The binder covered a surface made of small, alanine-rich helical residues, flanking loops and a few strands, with charged side chains around the edges. The target was a methylated-DNA--[protein]-cysteine S-methyltransferase from Actinophytocola sp., and the binder was an 86-residue minibinder.

Target sequence: MKVWTFVDSPVGRLVLVGVERPGGVVVLDSVSVGGVAPGGARHEPGALREVAEELRGYFAGEVREFGVEHTERGTEFQRRVWAEVERIPYGTSVTYGQLAERVGAPRDRVRAVAAAVGANPLLVVRPCHRVLGAGGSLTGYAGGVPAKRFLLVHEGVLQAELV

Starting binder: HDLDFDDFDLEDLTDEEFDIFMEGYHELLRRVRNRLQRGGIDDDEWDRIFNQFVQNFAQSFAQALPRYRGNLEALYRLFRRFARRQ

Computed backbone of the complex, before any changes:
Amino acid sequence: MKVWTFVDSPVGRLVLVGVERPGGVVVLDSVSVGGVAPGGARHEPGALREVAEELRGYFAGEVREFGVEHTERGTEFQRRVWAEVERIPYGTSVTYGQLAERVGAPRDRVRAVAAAVGANPLLVVRPCHRVLGAGGSLTGYAGGVPAKRFLLVHEGVLQAELV
Amino acid sequence: HDLDFDDFDLEDLTDEEFDIFMEGYHELLRRVRNRLQRGGIDDDEWDRIFNQFVQNFAQSFAQALPRYRGNLEALYRLFRRFARRQ
């Protein structure tokens, strides 16, 4: 059974989807920026309270790491990439090539790494916004480039636009 | 298992061409995800349909690239339009 709620944020409404487990425990399944309510899921405003509080704390500048459990989506390759994305510290960034090296992927597999980064279902919580193109280009983000830029400025990776 | 593109190697792109590809790719992902999520598509069917959209995008990019390699602005506009139509 899936449930959903949302958190308003400076980058837009974050739609949180969770999977309800035996005993009433809800495990985080996805976070989308500007996402839509999932078809067939129950709206549960109190669901995922701990994640919602961490997200609010993150945007308030009080939380730099997320500690909540989440479902294990994706292929084995995607999960290896996402694990390395999770290791990118707050306030830093890596290139897709550097990420591929950390994953242990051959150099001719950087495109597969980039595609796996883009398939991340846990926006903000898993920091795929910290992965940049060569030369620092943003190259896109599942939540939109403006959201990625905001997150990077928020974390101190980028400076705000010149006055 | 991976998002491999049989007839297309991203490593053959210039840095600028790769940036254009990735911008279109992310817009495609955002639009298709919203569409499939709103429809309540189950996870197995979702993956199949999603991968089909991704493969079509990559194939279209590979087919367009020889014509537009000297005109990055046209290539950019083409693939923003492609992604927005999904």
């Amino acid at each position: 059974m899936k449930v959903w709620t949302f958190v308003d944020s400076p980058v837009g409404r974050l739609v949180l989807v969770g999977v309800e487990r035996p005993g009433g425990v809800v495990v985080l399944d996805s976070v989308s920026v500007g996402g839509v309510a999932p078809g067939g899921a129950r709206h549960e405003p109190g669901a995922l309270r701990e994640v919602a509080e961490e997200l609010r704390g993150y945007f308030a500048g009080e939380v730099r790491e997320f500690g909540v459990e989440h479902t294990e989506r994706g292929t084995e390759f995607q999960r290896r990439v996402w694990a390395e994305v999770e290791r990118i510290p707050y306030g830093t960034s890596v290139t897709y090539g550097q990420l591929a090296e950390r994953v242990g992927a051959p150099r001719d597999r950087v495109r597969a790494v980039a595609a796996a980064v883009g398939a991340n279902p846990l926006l903000v919580v898993r920091p795929c916004h910290r992965v940049l193109g060569a030369g620092g280009s943003l190259t896109g983000y599942a939540g939109g480039v403006p959201a990625k830029r905001f997150l990077l400025v928020h974390e101190g990776v980028l400076q705000a636009e010149l006055v | 298992h991976d998002l491999d593109f049989d007839d297309f190697d991203l490593e053959d792109l210039t840095d600028e061409e790769f940036d254009i590809f990735m911008e279109g790719y992310h817009e495609l992902l955002r639009r298709v995800r919203n569409r499939l999520q709103r429809g309540g598509i189950d996870d197995d069917e979702w993956d199949r349909i999603f991968n089909q959209f991704v493969q079509n995008f990559a194939q279209s990019f590979a087919q367009a690239l020889p014509r537009y390699r000297g005109n990055l602005e046209a290539l950019y506009r083409l693939f923003r339009r492609f992604a927005r139509r999904q």

All structures and binding outcomes were computed, and none was measured. Each trial edited the parent sequence, the best design up to that point.

Trial 1 changed W to E at position 46, in the binder's second helix, where W46 had no steady target contact. Recognition of the target was predicted to be intact. E46 formed salt bridges with target K2 and R73, but binder D2 and L3 lost contacts, perhaps cancelling the gain. The edit was not kept.

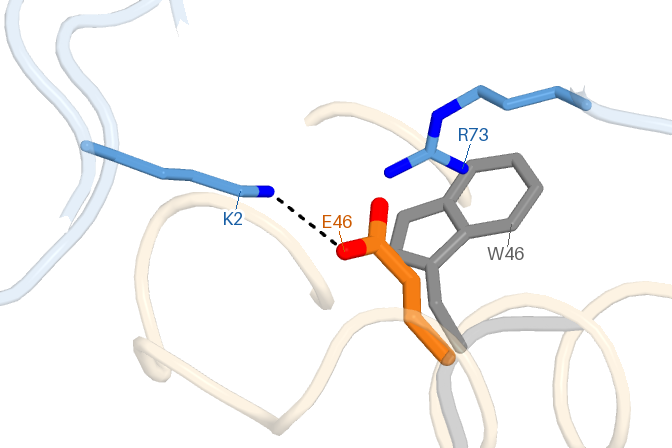
W to E at position 46 beside target K2 and R73, with the old side chain gray, the new one orange and target residues blue. These views use one predicted model apiece and draw its polar contacts as dashes; only those that persist from model to model count as bonds in the text.

Trial 2 made two edits in the first helix: F to L at position 18, which grazed target A114, and L to T at position 29, which grazed target G118 and A119. The predicted bottom line was poorer binding. No reliable pose emerged, so neither edit could be singled out.

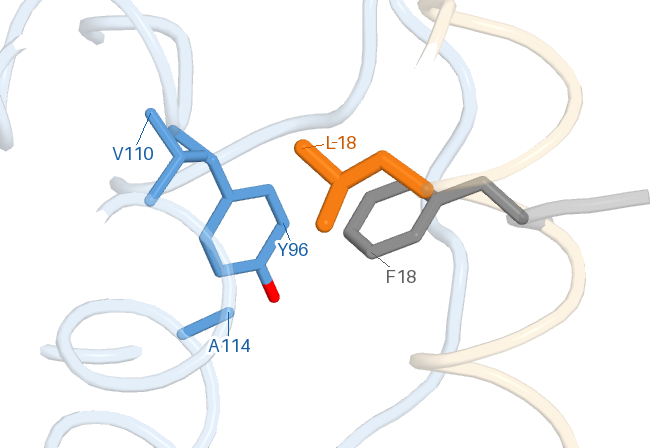
F to L at position 18, with target Y96, V110 and A114.

Trial 3 changed L to I at position 10, D to N at position 15 and D to E at position 43. Loop residue L10 rested on target R111, D15 had no steady partner, and second-helix D43 paired with target K2 and R73. The binder was expected to bind about as tightly, and the parent sequence stayed. I10 still met R111 and N15 remained free. E43 lost the salt bridges and lay near the like charge of target D29, at no evident net cost.

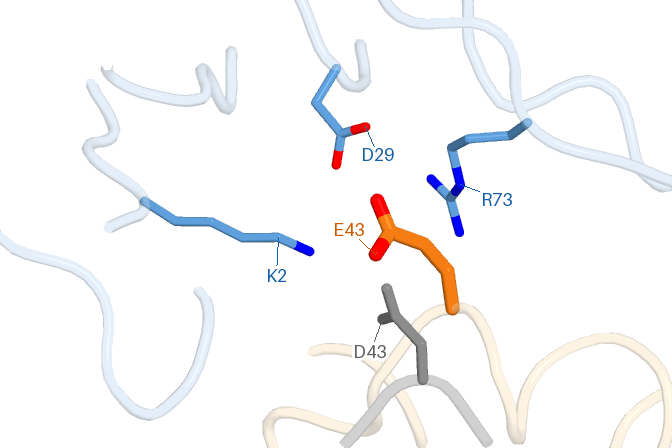
D to E at position 43, with target K2, D29 and R73.

Trial 4 changed only F to I at position 18, the residue skimming target A114. Predicted affinity fell far below that of the parent sequence. Again no pose could be trusted. The aromatic ring may have supported the binder's fold or docking more than its light contact suggested.

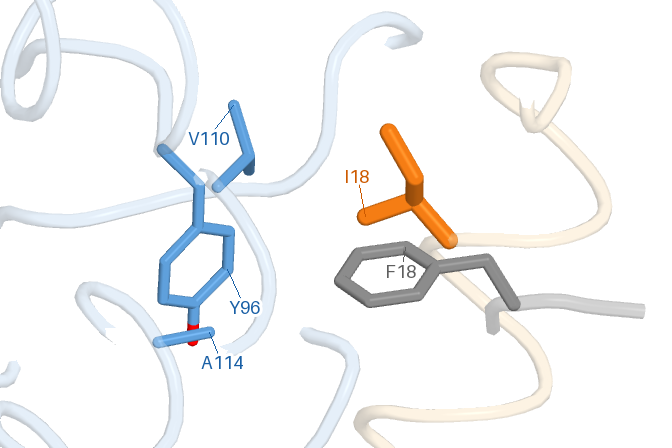
F to I at position 18, with target Y96, V110 and A114.

Trial 5 changed F to I at position 8, a loop site without steady contact, and M to I at position 22, which brushed target A114 from the first helix. The computed verdict was neutral, and neither edit was kept. I8 remained free and I22 packed against target A115. Packing gained elsewhere may have balanced the hydrogen bonds lost by binder E11 and Y25.

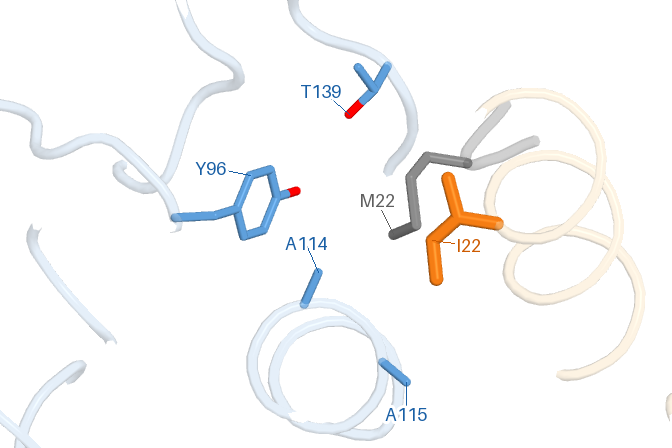
M to I at position 22, with target Y96, A114, A115 and T139.

Trial 6 changed Q to S at position 37, late in the first helix. Q37 lay against target V36 and P38 and hydrogen-bonded to the backbone of V36 and G39. No net effect on binding was predicted, and the parent sequence stood. S37 retained only the P38 contact, suggesting that glutamine's hydrogen bonds were dispensable.

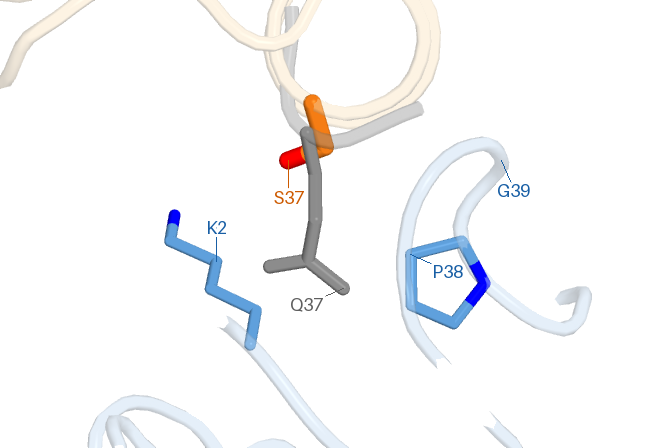
Q to S at position 37, with target K2, P38 and G39.

Trial 7 changed L to D at position 10, where leucine leaned on target R111. In this variant, predicted recognition was better, and it became the parent sequence. D10 formed a salt bridge with R111, while binder D6 paired with target R109. An acidic loop probably suited this arginine-rich edge.

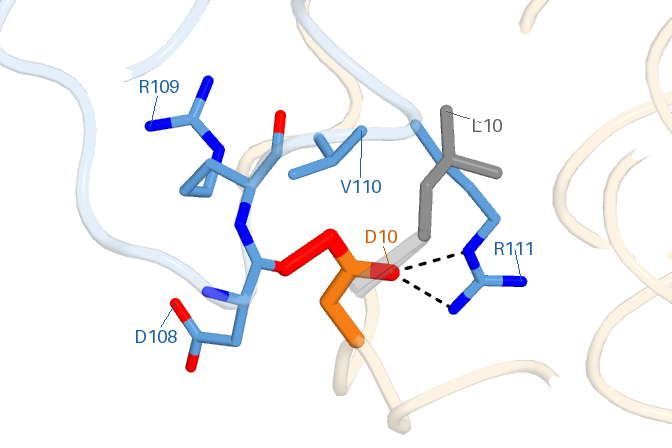
L to D at position 10, with target D108, R109, V110 and R111.

Trial 8 changed R to A at position 38, a first-helix residue that touched target V36 and made a backbone hydrogen bond with target G39. The bottom line from modelling was unaffected binding, and the edit was set aside. A38 preserved the backbone bond, so the long side chain apparently added little.

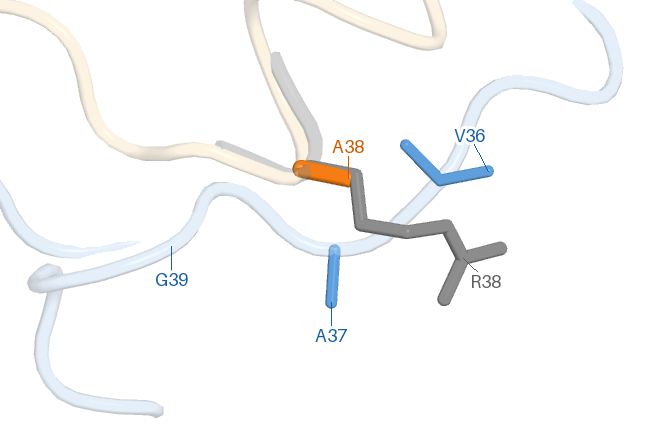
R to A at position 38, with target V36, A37 and G39.

Trial 9 combined R to A at position 38, beside target V36, with D to S at position 43. D43 paired with target K2 but sat close to the acidic target D29. The binder was expected to bind more tightly, and both edits were carried forward. A38 made only glancing contacts, while S43 hydrogen-bonded to K2 and D29 and packed against target R73. Since alanine alone had been neutral, serine probably supplied the gain: its hydroxyl could engage both charges without repulsion.

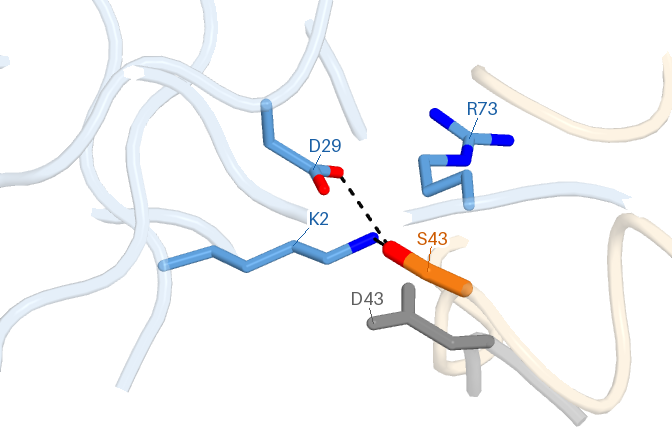
D to S at position 43, with target K2, D29 and R73.

Trial 10 changed D to L at position 10, where aspartate now only brushed target D108 and R111. Predicted affinity declined from the parent sequence. L10 packed on R111 and bonded to it through its backbone, but binder F8 and L13 lost their hold on that arginine. Aspartate's value may have lain in arranging the loop more than in a lasting salt bridge.

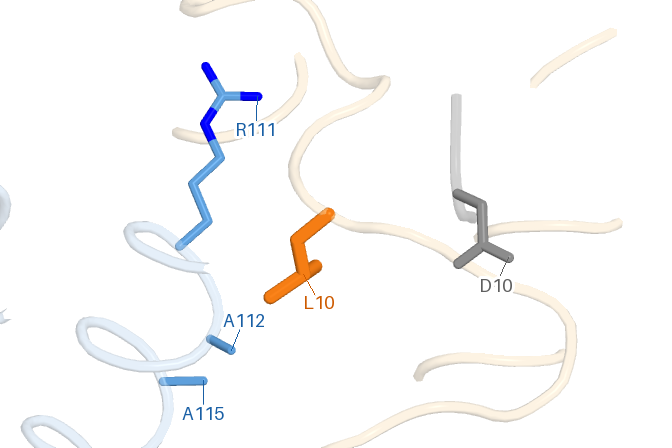
D to L at position 10, with target R111, A112 and A115.

Trial 11 changed Q to F at position 37, where glutamine still packed and hydrogen-bonded along the target loop from V36 to G39. The computed verdict was unfavorable. F37 touched V36 and P38 without those bonds, and binder L29 and R33 lost contacts at target G118 and A119. Because serine had also shed the bonds without harm, the likelier cause was a bulky ring shifting the helix.

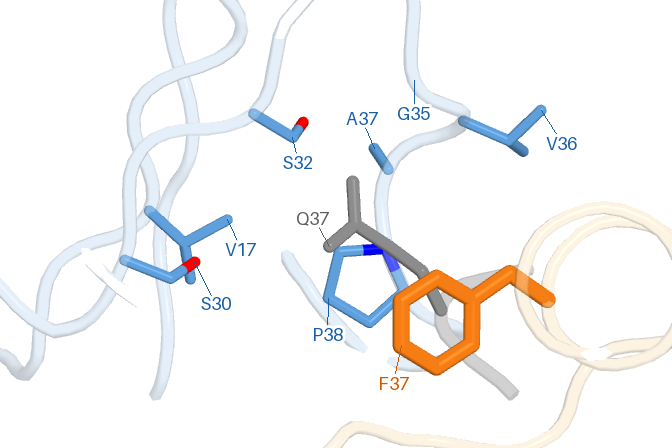
Q to F at position 37, with target V17, S30, S32 and G35 to P38.

Trial 12 changed Q to L at position 37, I to L at position 41 and W to E at position 46. Q37 lay along target V36 and P38, loop residue I41 grazed target K2, and W46 grazed target R73. What followed was a predicted enhancement of binding, and all three entered the parent sequence. L37 kept the packing and the G39 backbone bond, the backbone of L41 bonded to K2, and E46 paired with K2 and R73. Credit could not be divided, and E46 alone had earlier been neutral.

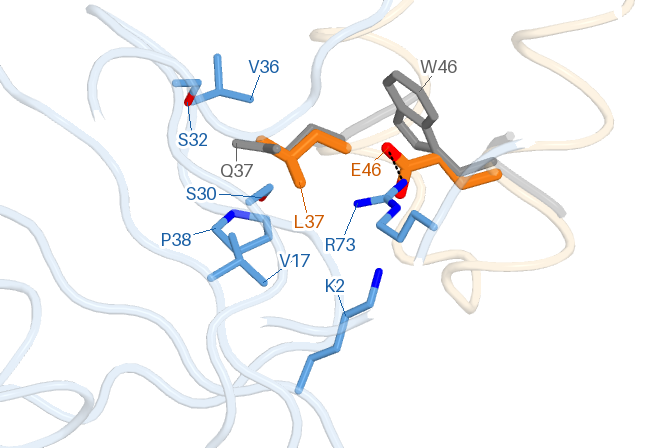
Q to L at position 37 and W to E at position 46, with target K2, V36, P38, R73 and nearby residues.

Trial 13 changed D to N at position 9, F to L at position 18 and N to L at position 34. D9 skimmed target D108 and R111, F18 now packed against target Y96, R111 and A114, and N34 skimmed target G35 and V36. Predicted recognition was poorer. N9 gained a backbone bond to R111, L34 stayed peripheral, and L18 touched target V110 and R111 but left Y96 and A114. Losing the ring was a plausible cause given trial 4, though not isolated here.

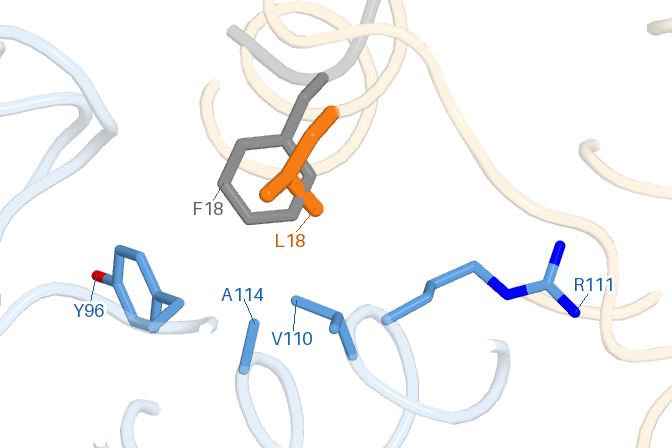
F to L at position 18, with target Y96, V110, R111 and A114.

Trial 14 changed L to V at position 29, where leucine pressed on target G118. The predicted bottom line was improved binding, and the edit was kept. V29 only grazed G118 and target A142, while binder H26 and R30 gained hydrogen bonds to the backbone of target T139, A142 and G143. The shorter side chain may have let the helix settle against that loop.

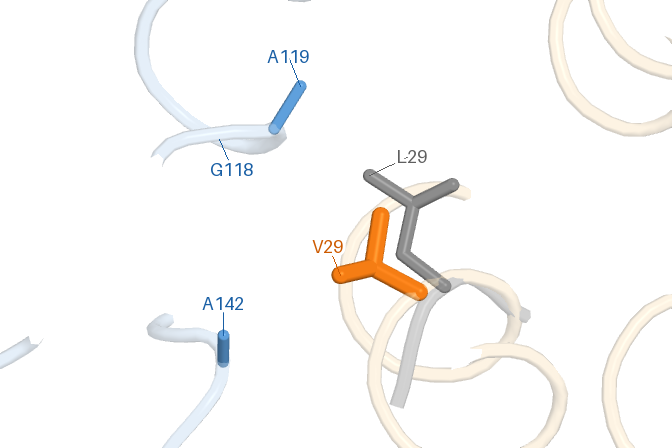
L to V at position 29, with target G118, A119 and A142.

Trial 15 changed E to D at position 17 and Y to F at position 25, both in the first helix. E17 had no steady partner, whereas Y25 packed on target A115 and G118 and hydrogen-bonded to the A115 backbone. The binder was expected to bind less tightly. D17 stayed free, F25 kept the packing without the bond, and binder F5 and F8 lost contacts. The missing hydroxyl was a likely but unproven cause.

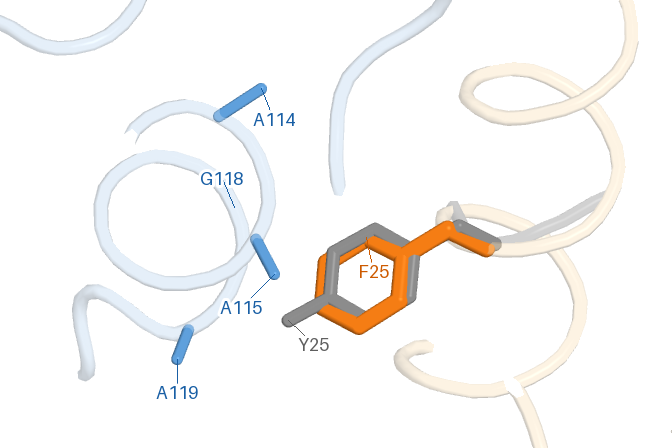
Y to F at position 25, with target A114, A115, G118 and A119.

Trial 16 changed D to L at position 10 and S to D at position 43. D10 lay against target D108 despite their like charges, and S43 hydrogen-bonded to target K2 and D29. Predicted affinity dropped far below that of the parent sequence. L10 returned to target R111, and D43 paired with target K2 and R73 but again faced D29. Binder F5 and F8 also lost packing. Both reversals probably contributed, consistent with trials 9 and 10.

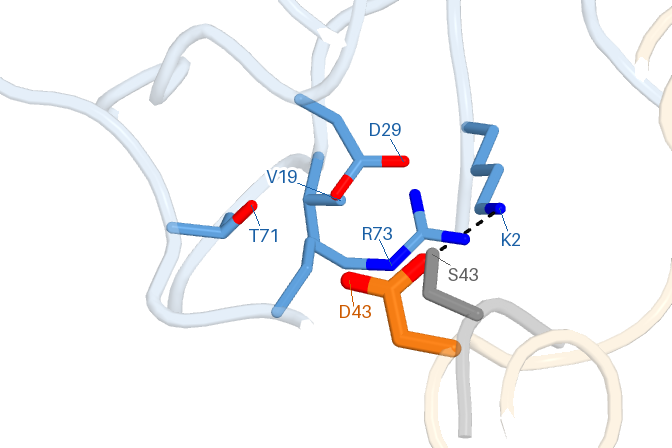
S to D at position 43, with target K2, V19, D29, T71 and R73.

The best design came from trial 14 and carried D10, V29, L37, A38, L41, S43 and E46. Its modelled interface was confident, and its predicted binding was far better than at the start.

Final binder: HDLDFDDFDDEDLTDEEFDIFMEGYHELVRRVRNRLLAGGLDSDEEDRIFNQFVQNFAQSFAQALPRYRGNLEALYRLFRRFARRQ

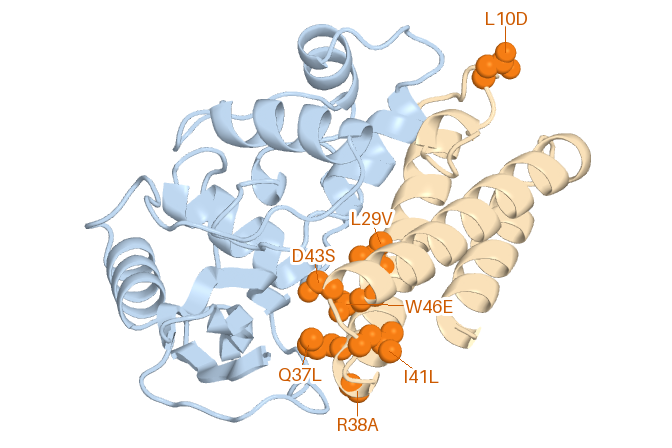
The final complex, with the target pale blue, the binder pale orange and side chains that differ from the start as orange spheres.

The predictions favored aromatic side chains over the target's alanine-rich helix: binder F5 and F8 around A112 and A115, F18 against Y96 and A114, and Y25 bonding to the A115 backbone. They favored an acidic loop, including binder D6 and D10, near target R109 and R111, and a compact valine at position 29, with binder H26 and R30 reaching the target backbone from T139 to G143. At the mixed charges of target K2, D29 and R73, they favored a small, neutral hydroxyl at position 43, with binder E46 and D47 supplying salt bridges. Leucine fitted at position 37, and position 38 needed no long side chain. The choices to avoid, as modelled, were leucine at 10, an aliphatic residue at 18, phenylalanine at 37, and probably aspartate at 43 or loss of the hydroxyl at 25.